Mutating a minibinder against a Chitinophagia (2Fe-2S)-binding protein

The target, a (2Fe-2S)-binding protein from Chitinophagia or possibly one domain of it: MTGIPMQWIKVAENSDALLFNAEQIAVVTVAGQSYCIGRYKEQLFGFAYRCPHAAVPLSDGYIDTHGNVVCPLHFYKFSIVSGRNVSGEGYFLKTWPVECRPDGIYLGLLFTPGPGEDPACG

The starting minibinder, 87 residues long: SPPMLANQLFKYLMAAIIAESGIELTNELIEEIEDAFFGDAEVFEKLDGLSADEAVEVMHDFFKNNGFFSDDELKEIREIMYEAANQ

In silico complex, binder last:
Amino acid sequence: MTGIPMQWIKVAENSDALLFNAEQIAVVTVAGQSYCIGRYKEQLFGFAYRCPHAAVPLSDGYIDTHGNVVCPLHFYKFSIVSGRNVSGEGYFLKTWPVECRPDGIYLGLLFTPGPGEDPACG
Amino acid sequence: SPPMLANQLFKYLMAAIIAESGIELTNELIEEIEDAFFGDAEVFEKLDGLSADEAVEVMHDFFKNNGFFSDDELKEIREIMYEAANQ
Repeated sequence: MTGIPMQWIKVAENSDALLFNAEQIAVVTVAGQSYCIGRYKEQLFGFAYRCPHAAVPLSDGYIDTHGNVVCPLHFYKFSIVSGRNVSGEGYFLKTWPVECRPDGIYLGLLFTPGPGEDPACG
Repeated sequence: SPPMLANQLFKYLMAAIIAESGIELTNELIEEIEDAFFGDAEVFEKLDGLSADEAVEVMHDFFKNNGFFSDDELKEIREIMYEAANQ
């Protein structure tokens, strides 16, 4: 998205360099923090690595035909497009835009995590 | 301005605030604001489908109701959001 002053981080040289699993979810790391990139209908979507409900890795789930990532533990569903919790009550999924540029795949964050911070401890 | 999804509106307006304000926005404060937004179904529903200019007052109320900023900071933020929405 042109003109948006996100912190744009290059996470891969191209889409072929993203290590998508069988469920079309790849994990990227920015300063020790993990993020998911999902492929759905030939578009890329950034979302939180951990399920908002139980903090299990969403890369271990799957993306259904409606564009929802399904948590493998309790099967909560979250839209990877909007972040909505479509299966019930609870927290919404954090999402971030992904841009496919001529020189790489970029993830748009509001802030870049500090290299000395460990999110697993917080 | 075209209608946008709530998460898009939030990211767009927050990014403008971070880039343009004189307010010291730490990573911890930004993360706290993100957590509050994605944990607030009412604000999320109010934003969804709005244009950027329509979203400004919803976001202003969200910041005010959560106590993230002083009254003077809220005035600066509101102006930044309207300027971003006018682009």

The site is built from target loops. It includes I4, P5 and M6 near the N-terminus, the stretches from V81 to R84 and from Y91 to P97, and a segment beginning with L110 and F111. Binder helix 1 runs from target S82 past T95 to P5 and L110, helix 2 lies across F111, L110, K94 and F92, and helix 3 meets F92 and R84.

All structures and binding changes here come from computer prediction, not from laboratory measurement. Each design is made from, and compared with, the best one so far, called the reference. Mutations always refer to the binder.

We begin with D35->E in helix 2, and predicted affinity decreases. D35 forms a salt bridge with target K94. Glutamate, longer by a methylene, keeps the bridge and also leans against the lysine. However, binder I30 and E31 lose contact with target F111, while N27 gains packing against target T112. The extra length may disturb how the helix sits.

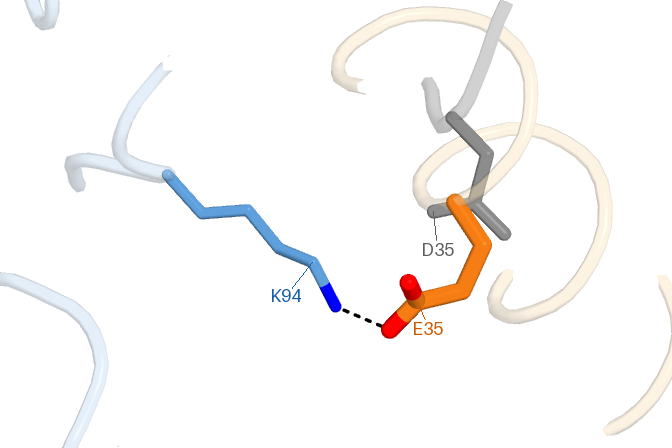
D35->E beside target K94, with the old side chain in gray, the new one in orange and the target in blue. Dashes in these pictures mark polar contacts in a single prediction; the text goes by what most predictions agree on, which may be fewer bonds.

With N27->D, earlier in helix 2, predicted affinity decreases sharply. N27 rests on target F111 and hydrogen bonds to the backbone of T112, whereas the mutant cannot be placed reliably on the target. Aspartate has nearly the same shape, so the likely problem is its charge or its lack of a side-chain hydrogen bond donor.

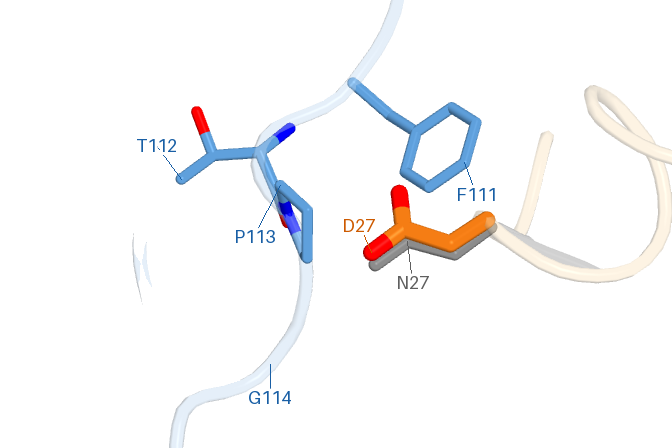
N27->D laid onto the reference pose, with target F111, T112, P113 and G114.

A19->E, in helix 1, causes a large decrease in predicted affinity. The alanine has no consistent target contact, and the mutant's binding mode is uncertain, so contacts do not explain the result. One possibility is that a long, charged side chain fits poorly beside nonpolar target P5.

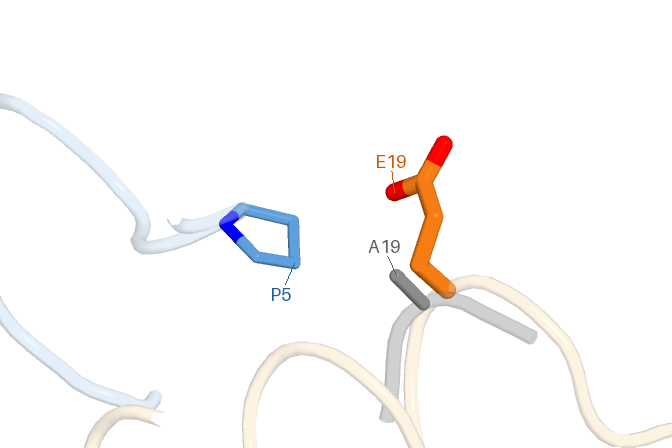
A19->E superimposed on the reference pose, near target P5.

The next design carries F38->L in helix 2, and its predicted affinity decreases. F38 lies against target F92, L93 and K94, and its backbone hydrogen bonds to that of F92. Leucine still touches F92 and K94 but gives up L93 and the backbone bond. Distant contacts go too, including the bond from binder N27 to target T112. The flat ring may help hold the two backbones together.

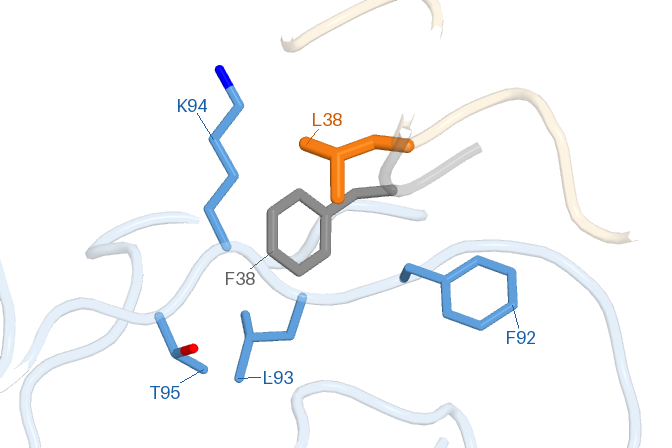
F38->L among target F92, L93, K94 and T95.

Back in helix 1, A19->V decreases predicted affinity. Valine reaches target P5, which alanine does not steadily touch in this reference, but binder K11 comes away from target M6. Taken with the glutamate result, this suggests that position 19 has room for little more than a methyl group.

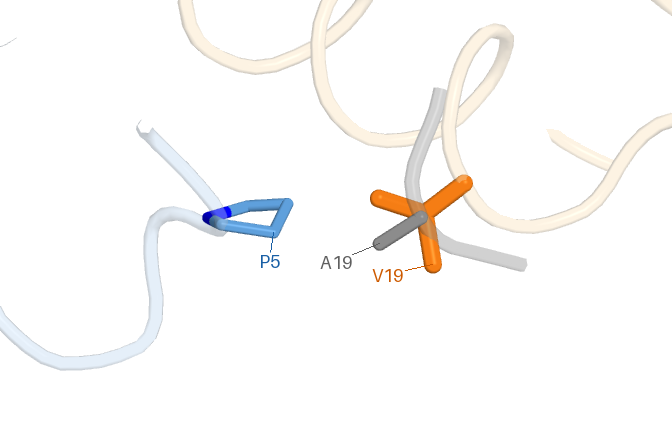
A19->V next to target P5.

For E34->A, in helix 2, predicted affinity falls steeply. E34 packs against target L110, a reminder that glutamate has a nonpolar stem as well as a charged tip. With alanine, no dependable complex emerges. The mutation removes most of the stem along with the tip, so it cannot tell us which matters more.

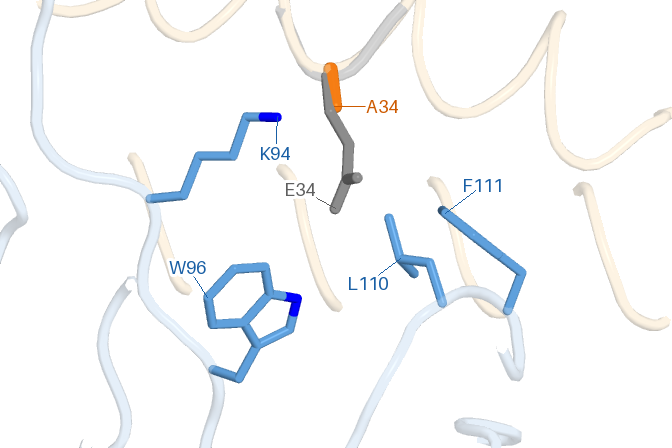
E34->A laid onto the reference pose, with target K94, W96, L110 and F111.

In helix 3, F44->W greatly decreases predicted affinity. F44 sits against target R84 and F92. In the mutant the binder adopts a different pose, and the tryptophan makes no lasting contact with the target. Both residues are aromatic, but the double ring may be too large for this space.

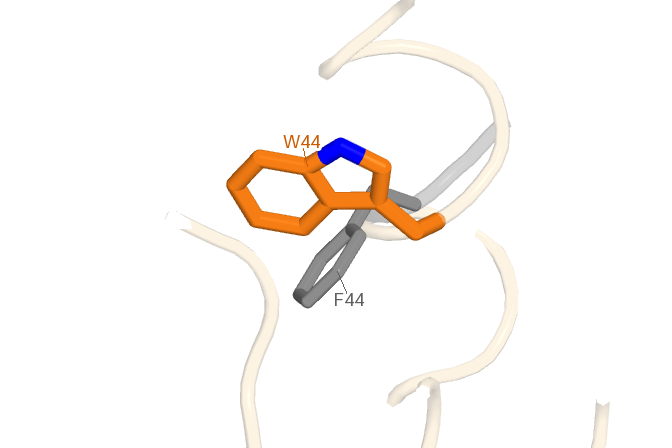
F44->W with the old binder laid onto the new pose and no target residue near enough to draw.

I18->F, in helix 1, brings a large decrease in predicted affinity. I18 joins binder F10, M14, I30 and E34 around target L110. With phenylalanine the binder's placement becomes unreliable, perhaps because a rigid ring crowds a cluster that isoleucine already fills.

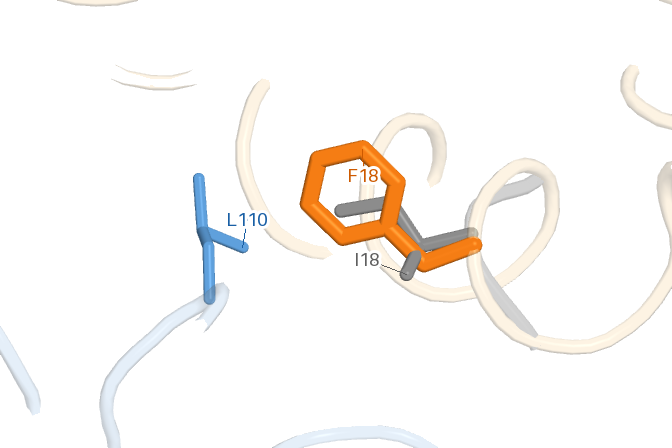
I18->F beside target L110.

Returning to helix 2 with D35->Y, we see predicted affinity decrease sharply. Tyrosine has no negative charge to continue the salt bridge with target K94, and the complex is too uncertain for new contacts to be read. Since glutamate also does worse, the position seems to favor a side chain that is both acidic and short.

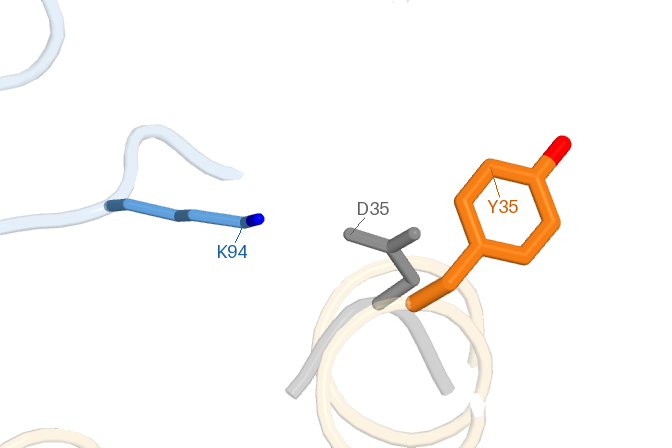
D35->Y beside target K94.

The helix 3 mutation F44->I strongly decreases predicted affinity. Isoleucine keeps the contact with target F92 but not with R84. The binder shifts, and its F38 loses both its packing and its backbone bond with target F92. Positions 38 and 44 share that partner, so a poor fit at one can plausibly unsettle the other.

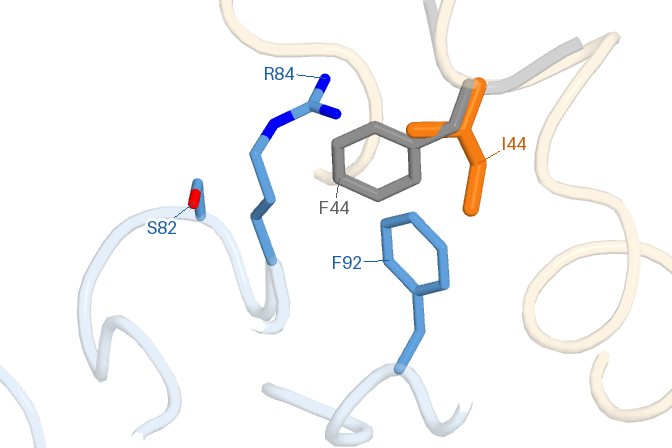
F44->I with target S82, R84 and F92.

Near the start of helix 1, N7->Y produces a steep decrease in predicted affinity. The small amide of N7 nestles against target S82 and hydrogen bonds to T95 and to the backbones of V81 and S82. The mutant has no trustworthy docked structure. A bulky ring with a distant hydroxyl probably cannot reproduce such a compact network.

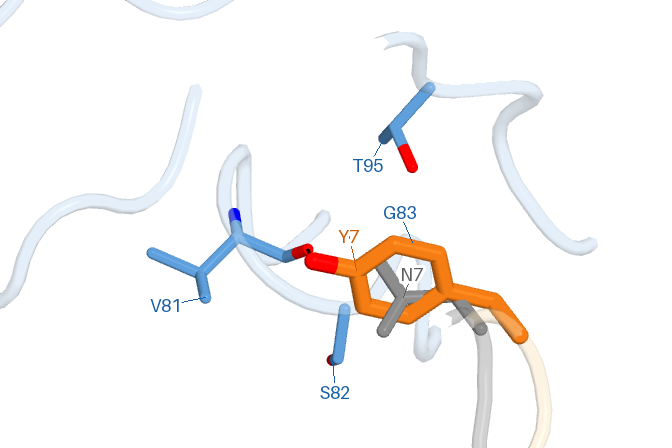
N7->Y with target V81, S82, G83 and T95.

With F38->I in helix 2, predicted affinity decreases greatly. Where phenylalanine lies along target F92 to K94, isoleucine leaves the binder without a reliable position. Like leucine it lacks the ring, and its branch next to the backbone may explain why the penalty is heavier.

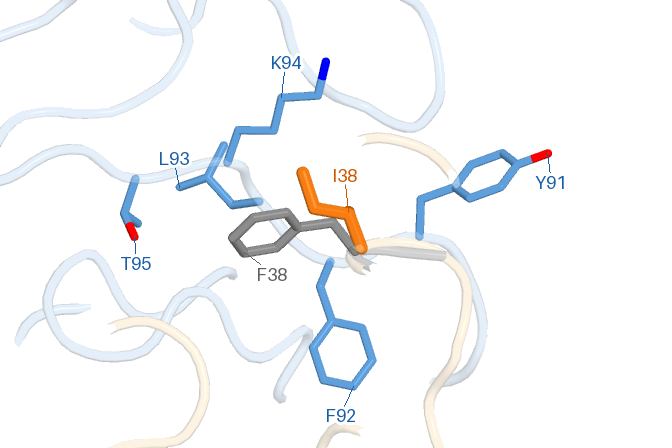
F38->I laid onto the reference pose, with target residues Y91 through T95.

At the same position, F38->Y increases predicted affinity. Tyrosine preserves the packing against target F92, L93 and K94 and the backbone bond to F92, supporting the idea that this spot suits an aromatic ring. The contacts are unchanged, so they do not explain the advantage over phenylalanine. This design becomes the reference, and Y38 is carried forward.

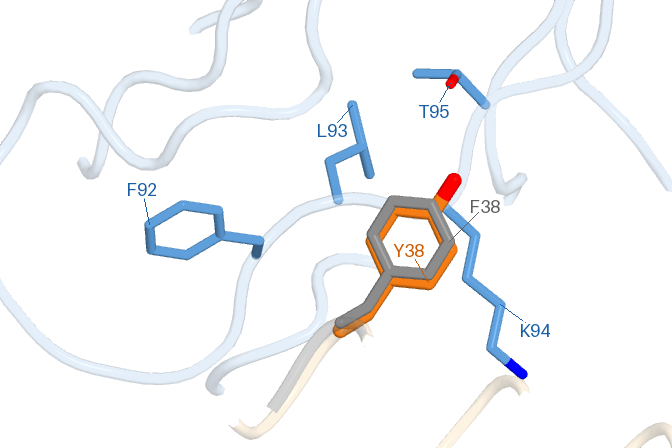
F38->Y among target F92, L93, K94 and T95.

One helical turn back, E34->Q decreases predicted affinity. In the current reference, E34 hydrogen bonds to target W96 as well as touching L110. Glutamine keeps the L110 contact but loses the bond, and binder K11 also parts from W96. A carboxylate is probably the better acceptor for the indole NH, while the retained packing may be why glutamine costs less than alanine.

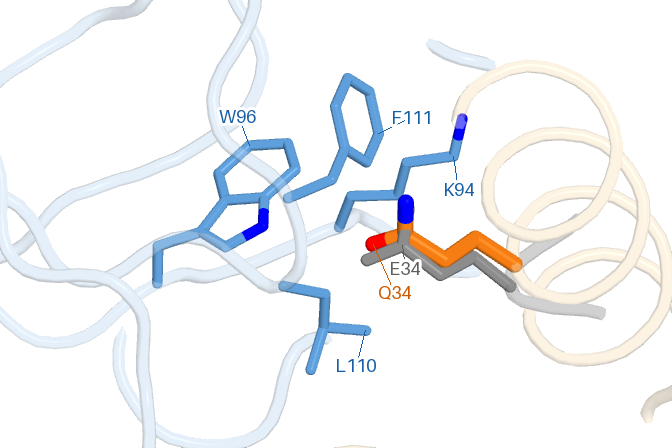
E34->Q with target K94, W96, L110 and F111.

Y12->R, in helix 1, leads to a large decrease in predicted affinity. Y12 lies against the target's N-terminal segment, touching I4 in the starting design and M1 in this reference. Arginine finds no stable partner there. These nonpolar residues presumably suit a ring better than a flexible, charged chain.

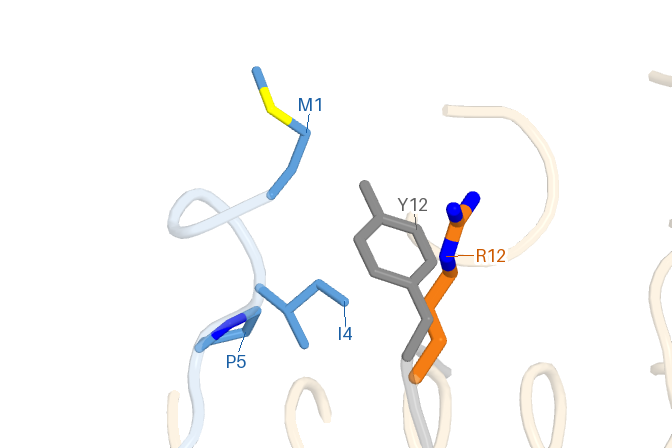
Y12->R near target M1, I4 and P5.

For E45->D, in helix 3, predicted affinity increases. Both acids form a salt bridge with target R84, and elsewhere binder Y38 gains a hydrogen bond to target T95. The shorter side chain may make its bridge with less loss of freedom, or seat the binder a little differently. The reference now carries F38->Y/E45->D.

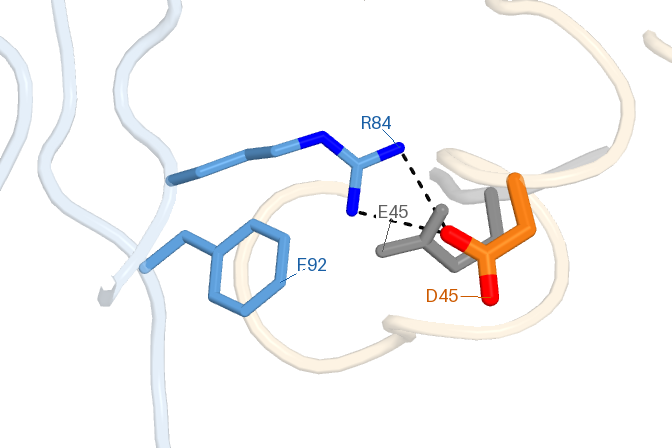
E45->D with target R84 and F92.

Next door, F44->E decreases predicted affinity sharply. Glutamate trades the ring's packing against target R84 and F92 for a salt bridge to R84. Binder Y38 loses its backbone bond to F92, L5 leaves target S82, and K11 loses a hydrogen bond to target T95. As with tryptophan and isoleucine, the missing ingredient appears to be the fit of the phenyl ring, which a matching charge does not replace.

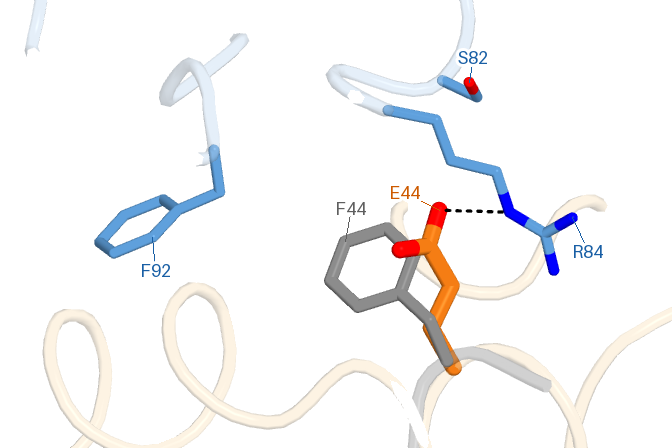
F44->E with target S82, R84 and F92.

In helix 1, K11->N gives an increase in predicted affinity. K11 touches target M6, W96 and P97 and hydrogen bonds to both the backbone and side chain of T95. Asparagine keeps only the M6 contact and the backbone bond, while binder E34 gains packing against target K94. A short, neutral donor may be easier to bury here than lysine. N11 joins Y38 and D45 in the reference.

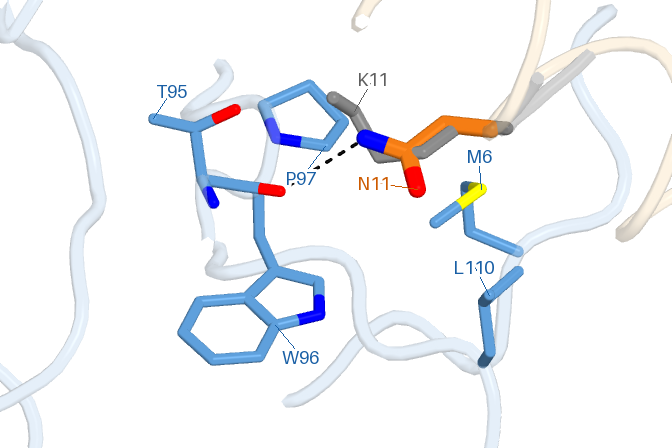
K11->N with target M6, T95, W96, P97 and L110.

Changing that residue again, N11->Y decreases predicted affinity. Tyrosine retains the target M6 contact and the T95 backbone bond, and adds packing against W96 and L110 and a hydrogen bond to W96. Binder A15, however, loses touch with M6. The contacts alone do not account for the decrease, though the bulkier residue may hold helix 1 slightly off the target.

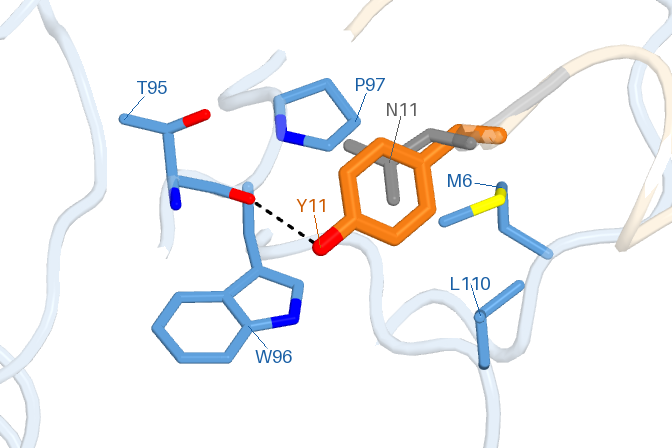
N11->Y with target M6, T95, W96, P97 and L110.

The best design overall is K11->N/F38->Y/E45->D, with a confidently modelled interface and a large increase in predicted affinity over the start. Its sequence is: SPPMLANQLFNYLMAAIIAESGIELTNELIEEIEDAFYGDAEVFDKLDGLSADEAVEVMHDFFKNNGFFSDDELKEIREIMYEAANQ

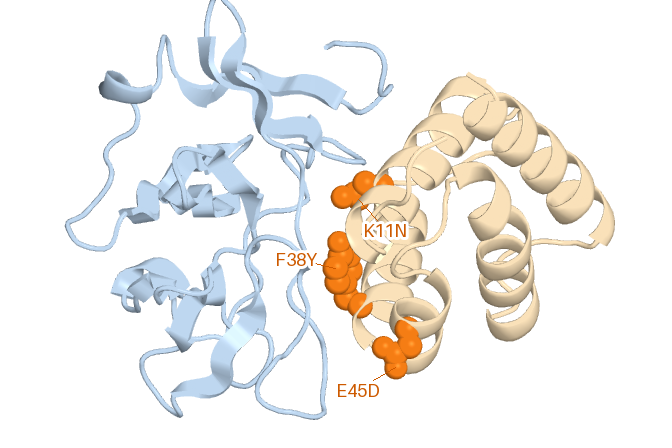
The whole final complex, with the target in pale blue, the binder in pale orange and the side chains of N11, Y38 and D45 as orange spheres.

The predictions favor a binder that holds target F92 with two aromatic side chains. At binder position 38, tyrosine does best, lying along target F92 to K94 and, in the final model, hydrogen bonding to T95. Leucine and isoleucine are poorer choices than either ring. At position 44, phenylalanine is preferred to a larger ring, a branched chain or an acid.

Around this center, they favor short acids facing the target's positive charges: binder D35 for K94, and D45 for R84, which the untested D48 also pairs with. Position 34 suits glutamate, which can both pack against target L110 and accept a hydrogen bond from W96. Where side chains meet the target's loop backbone, at binder positions 7, 11 and 27, asparagine does better than every alternative tried.

On the nonpolar patches, the predictions favor keeping binder I18 against target L110, Y12 against the N-terminal segment, and a small alanine at position 19 beside target P5. They argue against adding bulk or charge at these places, and against judging a mutation by its new contacts alone, since a side chain can gain interactions while the design loses predicted affinity.